# Designing a minibinder against SlyA

The target was the transcriptional regulator SlyA, from Eubacteriales.

Target sequence: MKSLDKSLGMYINYINRKMLRLLSSKLKSYNITTEQWSVLINLVEKDGINQKHLASTVDKDQATLVRILDILEKKNLATRKKCSEDRRSFLIYSTEEGKALEAKVYPIIEDLFKNIINGISKDQLILFLNTLSTLEKNISIEEEKIHGRNSRGPES

Starting minibinder: LLRLLKKAEKKAKKGKDEKEVDRLVFFAAFMLFFGFVSPKQRKKVLKIILKILKKEAKKKKKK

This is the structural model for those sequences.
């Protein structure tokens, strides 16, 4: 058997990019990008999320998230309100239009994923998820060695 | 998503709506895999997904 370590990281990245391109293609009809979709689904799941917390949730820096939120507000899919308790922060909400779009797109994306996982058994999924969990744990251990202390960032 | 998964877990315990439960579980795995789940919720979502999948696997072995 050829060494899997030689291509494993490249193959994982390749599969992820293929999946994201396919998702982007499905979202194009609704005039949103994969990044915009990611922010929107988190807002629909929980309104009133702190902007800094939302950035952490979608794994974006603040500047990138602000640009995405500007676009979502321009499209009337999201809105921002200053936090009454901390006037230097914003609470982010989905609009009725944002909720309606999410509801329309969600089953389309769900169906896409169903087709992609065709032929994958529940046992295979369990093994895969456990393997990914182990990799994430080991990566986090190595990250702690490099950073030495802690991650910093305000959260509400 | 977490709320939907908790409802799916209850349905799975009662043996109700197996197709709907499977659909949600696999979709939640998709959301987790591609980074659409918050860091704070990842462990909870993964735990519930695995709990449901392992319970269903045990039911098949009893047959």
């Amino acid at each position: 058997m050829k060494s899997l370590d030689k291509s494993l990281g490249m193959y994982i990245n390749y599969i992820n990019r293929k999946m994201l391109r396919l998702l982007s293609s499905k979202l194009k009809s609704y005039n949103i990008t994969t990044e915009q979709w990611s922010v929107l689904i988190n807002l629909v799941e929980k309104d009133g999320i702190n902007q800094k917390h939302l950035a952490s949730t979608v794994d974006k820096d603040q500047a990138t998230l602000v640009r995405i939120l500007d676009i979502l507000e321009k499209k009337n899919l999201a809105t921002r309100k200053k936090c009454s308790e901390d006037r230097r922060s914003f609470l982010i909400y989905s609009t009725e239009e944002g909720k309606a779009l999410e509801a329309k797109v969600y089953p389309i994306i769900e169906d896409l994923f169903k087709n992609i996982i065709n032929g994958i058994s529940k046992d295979q999924l369990i093994l895969f998820l456990n393997t990914l969990s182990t990799l994430e744990k080991n990566i986090s251990i190595e990250e702690e060695k490099i950073h030495g202390r802690n991650s910093r960032g305000p959260e509400s | 998503l977490l709320r939907l998964l908790k409802k799916a877990e209850k349905k799975a315990k009662k043996g109700k709506d197996e197709k709907e439960v499977d659909r949600l579980v696999f979709f939640a795995a998709f959301m987790l895999f591609f980074g659409f789940v918050s860091p704070k919720q990842r462990k909870k979502v993964l735990k519930i997904i695995l709990k449901i999948l392992k319970k269903e696997a045990k039911k098949k072995k009893k047959k």

Every structure and binding effect described here was predicted by computation, not measured.

## The third helix and the binder's ends

We began with F36→M/L46→F/K60→R. The binder's loop residue F36 rested on the target's L23 and S38. In its third helix, L46 touched target L129, and K60 sat near the like-charged target K122. With these edits applied, contact with the target was predicted to weaken. No reliable pose emerged to show why, and we kept the starting design.

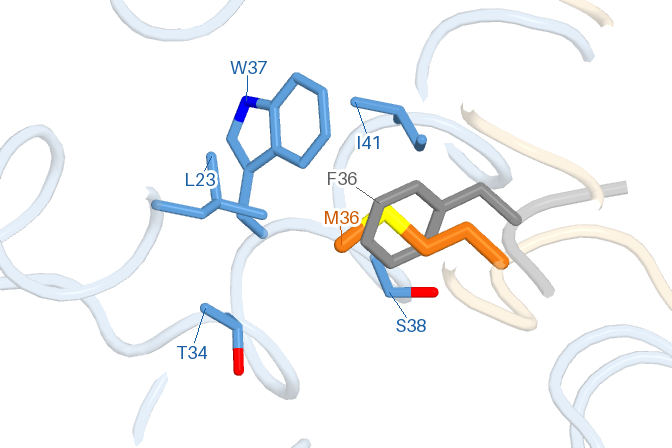
F36→M near target L23, W37, S38 and I41, with the old side chain gray, the new one orange and target residues blue. The close-ups each come from a single predicted structure, whose polar contacts are dashed; some don't hold up in repeat predictions, and the text doesn't count them.

Next came L46→F/E56→L/K60→R, repeating two edits and also replacing E56, which formed a salt bridge with target K122. This probably impaired binding, and again the binder could not be placed with confidence. Leucine cannot form that bridge, but the shared edits were equally plausible causes.

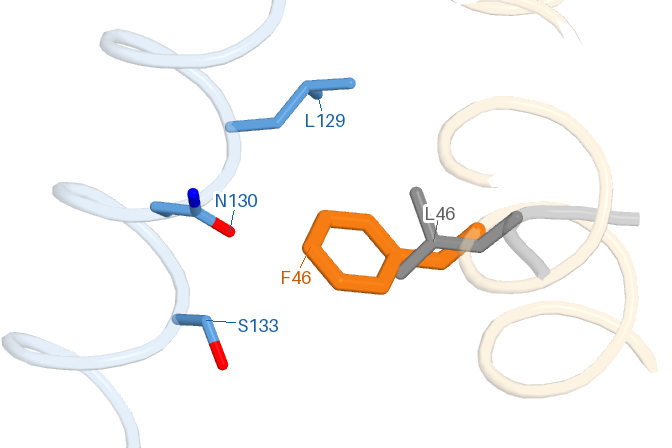
L46→F beside target L129, N130 and S133.

In L1→G/L4→K/L50→E, the terminal L1 had a backbone hydrogen bond to target E45, L4 in the first helix had no steady partner, and L50 leaned on target L129. The predicted binding verdict was strongly favorable, and this became the running best. The pose shifted, bringing the binder's V25 against target K122, L125 and I126, while its F26 left K122 and L125. The new residues did little directly: G1 grazed target E45, K4 grazed target Y106, and E50 had no lasting contact. Shedding three greasy leucines may have let the binder settle differently.

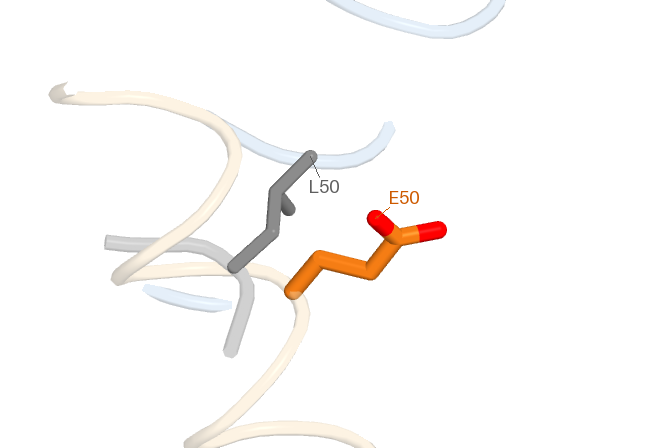
L50→E with the old binder laid onto the new pose, and no target residue near enough to draw.

## The central helix and the loop after it

The variant V21→A/F26→I/R42→V changed two residues in the central helix and one in the third. V21 brushed target K122, F26 lay against target F113, K114 and I117, and R42 paired with target E136. The model suggested much lower affinity than the running best. I26 only skimmed the surface, A21 and V42 had no steady partners, and the binder's E18 lost its salt bridge to target K122. Giving up both a broad ring and a charge pair probably contributed.

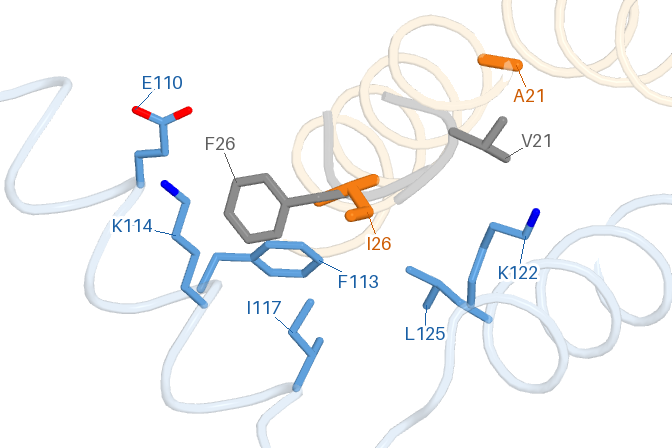
F26→I and V21→A near target F113, K114, I117 and K122.

That E18 bridge was itself involved in E18→V/F34→N/Q41→E. F34, in the central helix, nestled among target M19, L23, I109, L112, F113 and I116, while Q41 in the third barely reached target N42. Contact was expected to weaken sharply, and no trustworthy pose was found. A small, polar asparagine seemed a poor match for that hydrophobic pocket, though the lost bridge could also have mattered.

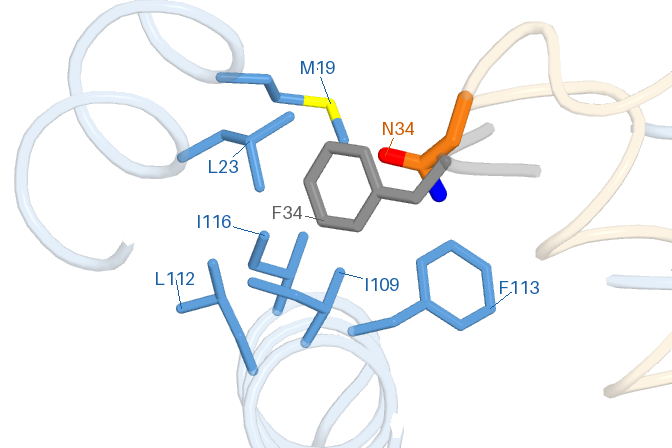
F34→N among target M19, L23, I109, L112, F113 and I116.

F34→M/G35→Y/V37→S altered the same pocket residue and the adjoining loop, where G35 grazed target I41 and V37 grazed target T57. This probably impaired binding severely, leaving the placement uncertain. Methionine is hydrophobic but lacks a flat ring, and replacing glycine can strain a turn. Either might have been responsible.

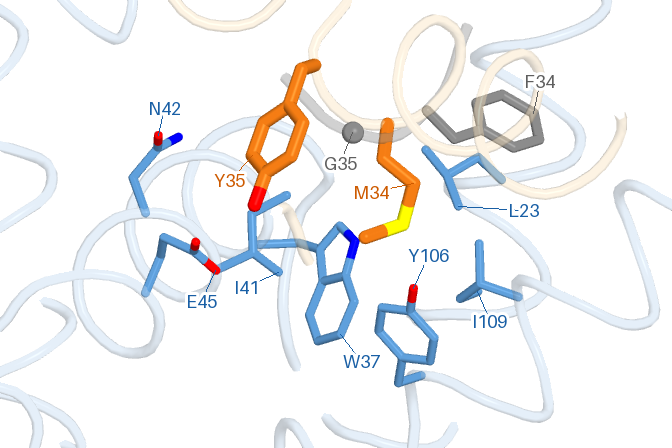
F34→M and G35→Y near target L23, W37, I41 and Y106.

For F27→V/L32→S/L53→I, the central helix's F27 lightly touched target E110 and its L32 met target L129. L53, in the third helix, lay on target I126 and N130. The computed verdict was strongly unfavorable, with no dependable pose. Serine gave up hydrophobic surface, and valine and isoleucine branch close to the backbone, which may have suited these helices less well.

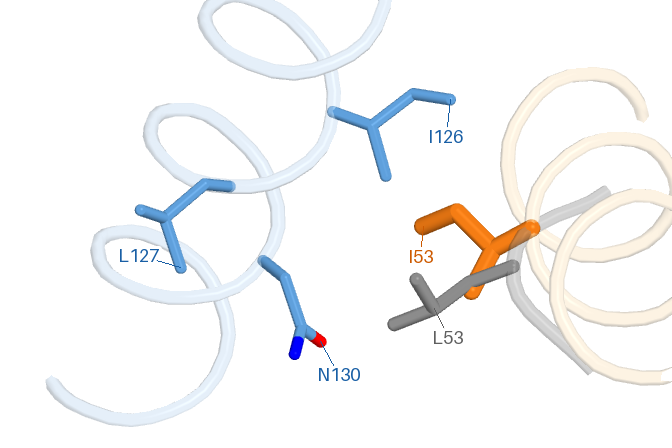
L53→I beside target I126, L127 and N130.

## The rim and the pocket

Then came R3→S/V37→I/E56→Q. R3, in the first helix, hydrogen-bonded to the backbone of target E45, V37 grazed target T57, and E56 sat near the like-charged target D123. The model put affinity far lower than before. S3 still bonded to target E45 and Q56 removed the like-charge pairing, but I37 had no steady contact. Elsewhere, the binder's V25 lost target L125, and its I49 lost target I126 and L129. That loosened packing may have been the cost, though the local contacts did not explain how it arose.

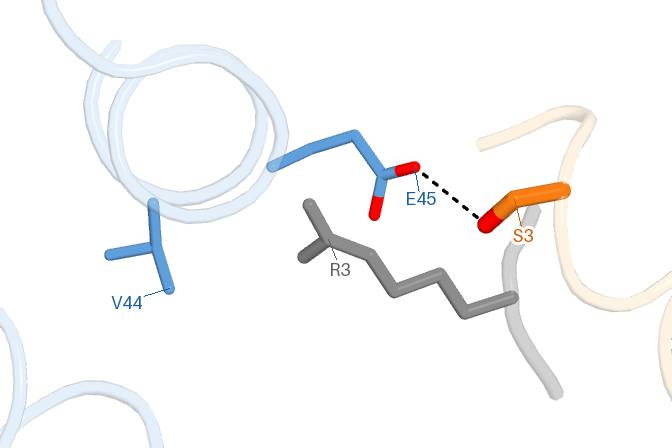
R3→S beside target V44 and E45.

In G1→M/F36→G/A57→K, G1 barely met target E45, F36 covered target L23, W37, S38 and I41, and A57 in the third helix had no steady partner. Contact was predicted to persist about unchanged, so the running best stayed. G36 merely brushed target S38 and T57, and K57 found no partner. M1, however, settled on target I41 and Y106, with a backbone hydrogen bond to E45. Its gain may have offset the missing ring, or F36 may have mattered less than its contacts implied.

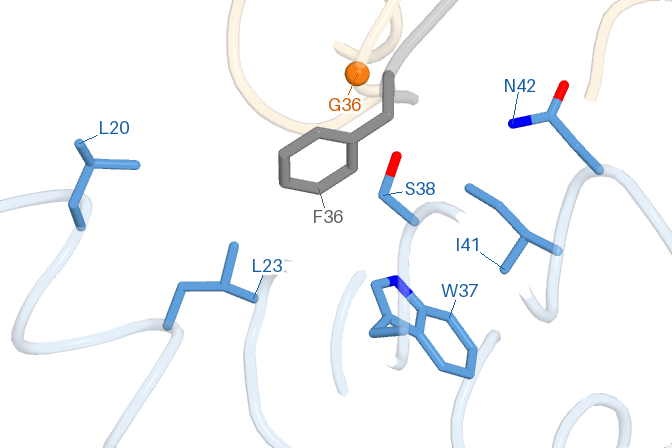
F36→G near target L23, W37, S38 and I41.

F26→K/F34→K/V37→G replaced the ring lying on target F113, K114 and I117, the ring in the pocket, and the valine near target T57. It probably did great harm to binding, and the model offered no convincing pose. Burying lysine's charge is costly, and K26 might also have been repelled by target K114.

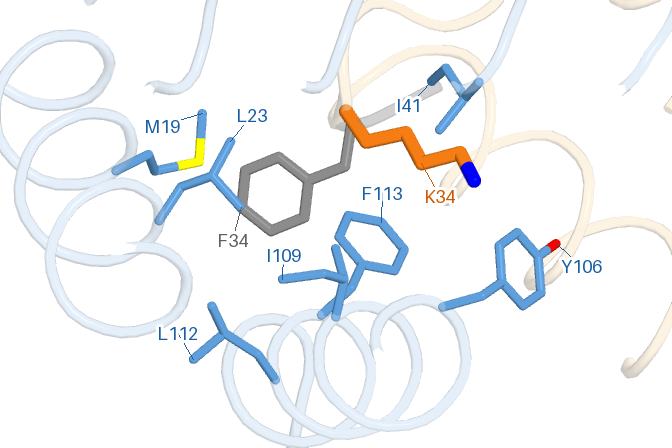
F34→K near target M19, L23, I109, L112 and F113.

With L2→Y/S38→Y/I49→W, the terminal L2 had grazed target E45, loop residue S38 had rested on target T57, and I49 in the third helix had lain on target I126 and L129. The predicted verdict was heavily unfavorable, and the pose was unresolved. The larger rings may have crowded the interface, but none could be singled out.

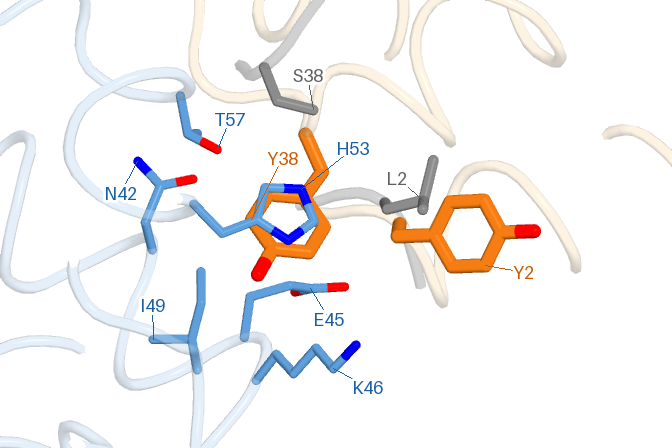
S38→Y and L2→Y near target N42, E45, H53 and T57.

M31→Y/S38→N/L53→Y started from a central-helix methionine with no steady contact, the serine on target T57, and the leucine on target I126 and N130. The model suggested higher affinity, and these edits joined the running best. Y31 hydrogen-bonded to target Y106, N38 bonded to the backbone of target T57, and Y53 kept the leucine's partners. The binder's R3 also gained a salt bridge to target E102, while its K4 and F27 settled against target Y106 and E110, respectively. Added polar contacts around a preserved core plausibly helped, although no edit was tested alone.

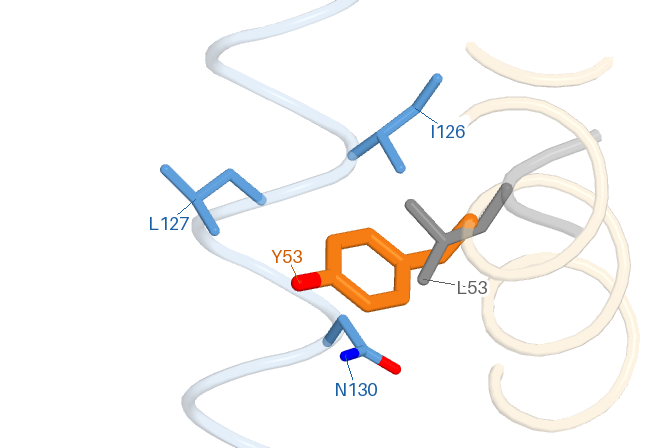
L53→Y beside target I126, L127 and N130.

## The aromatic face and its neighbors

We moved on to F33→V/F34→L/Q41→R. In the central helix, F33 touched target M19, F113 and F128, and F34 filled the neighboring pocket. Q41 now grazed target T57. Contact was expected to weaken greatly. The pose shifted, with V33 retaining only target M19 and L34 reaching only target M19 and L20. R41 formed a salt bridge to target E45, but the binder's R3 and K4 lost theirs to target E102 and E110. The smaller side chains had both left target F113, suggesting that hydrophobicity without enough size could not hold this site.

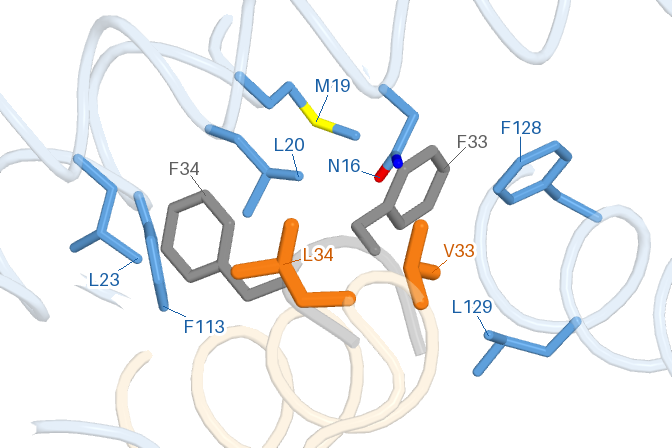
F34→L and F33→V near target M19, L20, F113 and F128.

Y31→F/F34→W/L46→T changed the tyrosine bonded to target Y106, the pocket phenylalanine, and a leucine now resting on target S133. It probably made little difference to binding, and was not carried forward. W34 kept the pocket contacts, reached target I109 and hydrogen-bonded to the backbone of target M19. T46 still touched target S133. F31 lost its hydrogen bond, however, and the binder's R3 and L32 let go of target E102 and L129. The pocket apparently accepted a larger ring, with any gain perhaps cancelled elsewhere.

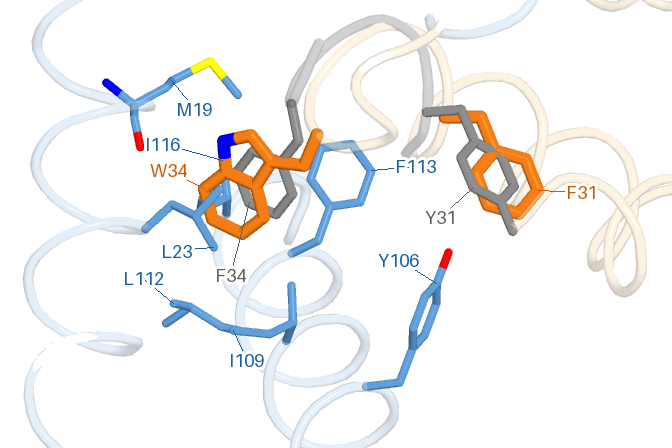
F34→W and Y31→F near target M19, L23, Y106 and F113.

## The polar edges

Before G1→H/P39→D/E50→W, G1 made backbone hydrogen bonds to target N42 and E45. In the third helix, P39 brushed target D59, and E50 had by now formed a salt bridge with target K137. The computed binding verdict was unfavorable. H1 made contacts with target I41, E45 and Y106, but the binder's K4 came off Y106. D39 had no steady partner, and W50 only grazed target N130. Losing the bridge and placing an acid near target D59 may have outweighed what histidine added.

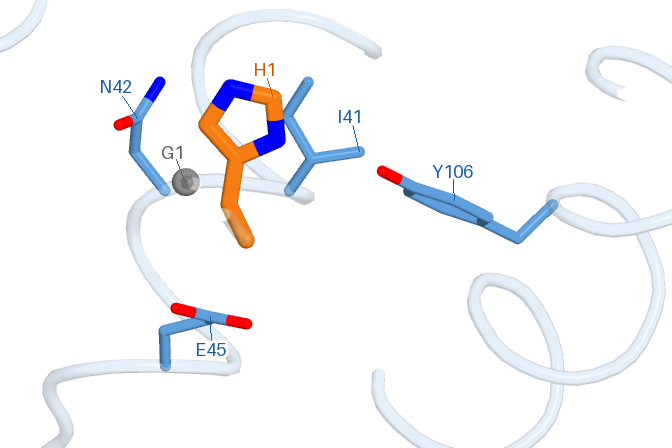
G1→H among target I41, N42, E45 and Y106.

In L2→N/N38→M/Y53→I, L2 lightly touched target E45, N38 bonded to the backbone of target T57, and Y53 lay on target I126 and N130. The model suggested much lower affinity and gave no secure pose. Methionine could not replace asparagine's hydrogen bond, and isoleucine at 53 had already appeared in a poorly rated variant, so both were suspects.

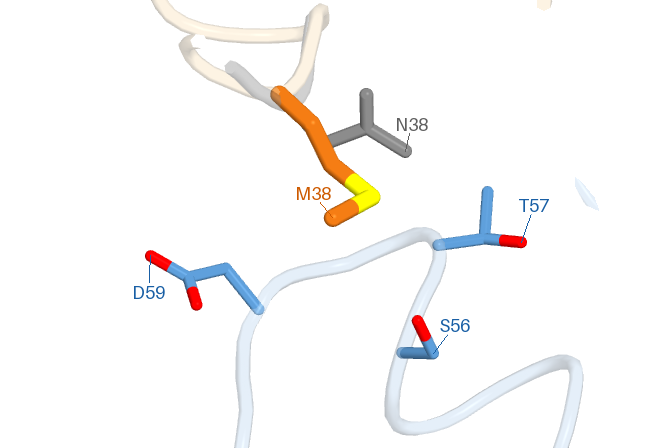
N38→M beside target S56, T57 and D59.

## What SlyA wants from a binder

The best design combined L1→G/L4→K/L50→E with M31→Y/S38→N/L53→Y. It had a confidently modelled interface and was predicted to bind far better than the start.

Final minibinder: GLRKLKKAEKKAKKGKDEKEVDRLVFFAAFYLFFGFVNPKQRKKVLKIIEKIYKKEAKKKKKK

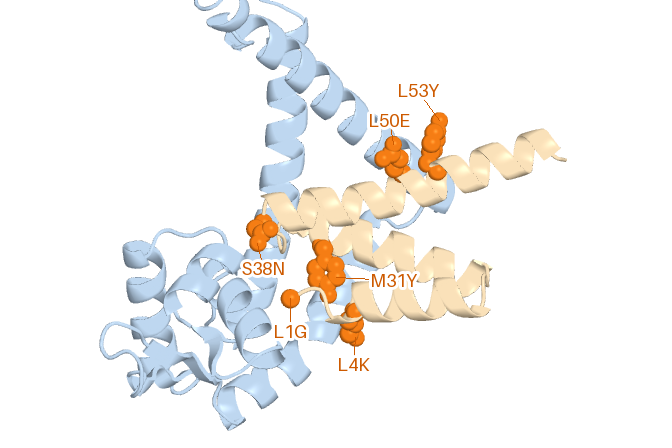
The final complex, with the target pale blue, the binder pale orange and the side chains changed from the start as orange spheres.

The predictions favored an aromatic face on the binder's central helix, with F26, F30, F33 and F34 gathered around target F113. Position 34 appeared to need a large ring, either phenylalanine or tryptophan, for the pocket lined by target M19, L23, L112 and I116. Beside it, the binder's V25, A29, L32, I49 and Y53 covered the stretch around target L125, I126 and L129, where nonpolar surface seemed to suit.

At the edges, the favored design matched charges: binder E18 and D22 with target K122, R3 with target E102, K4 with target E110, R42 with target E136, and E50 with target K137. Binder Y31 and N38 added hydrogen bonds to target Y106 and T57, while positions 1 and 36 looked more negotiable.

Since edits always came in groups, the cautions remain inferences. The predictions argued against smaller or charged replacements for the rings at binder positions 26, 33 and 34, against bulky hydrophobic residues at 38, and against isoleucine at 53. They also favored leaving the binder's L2 and V37 alone, since every variant that changed either fared much worse, despite their light contact with the target.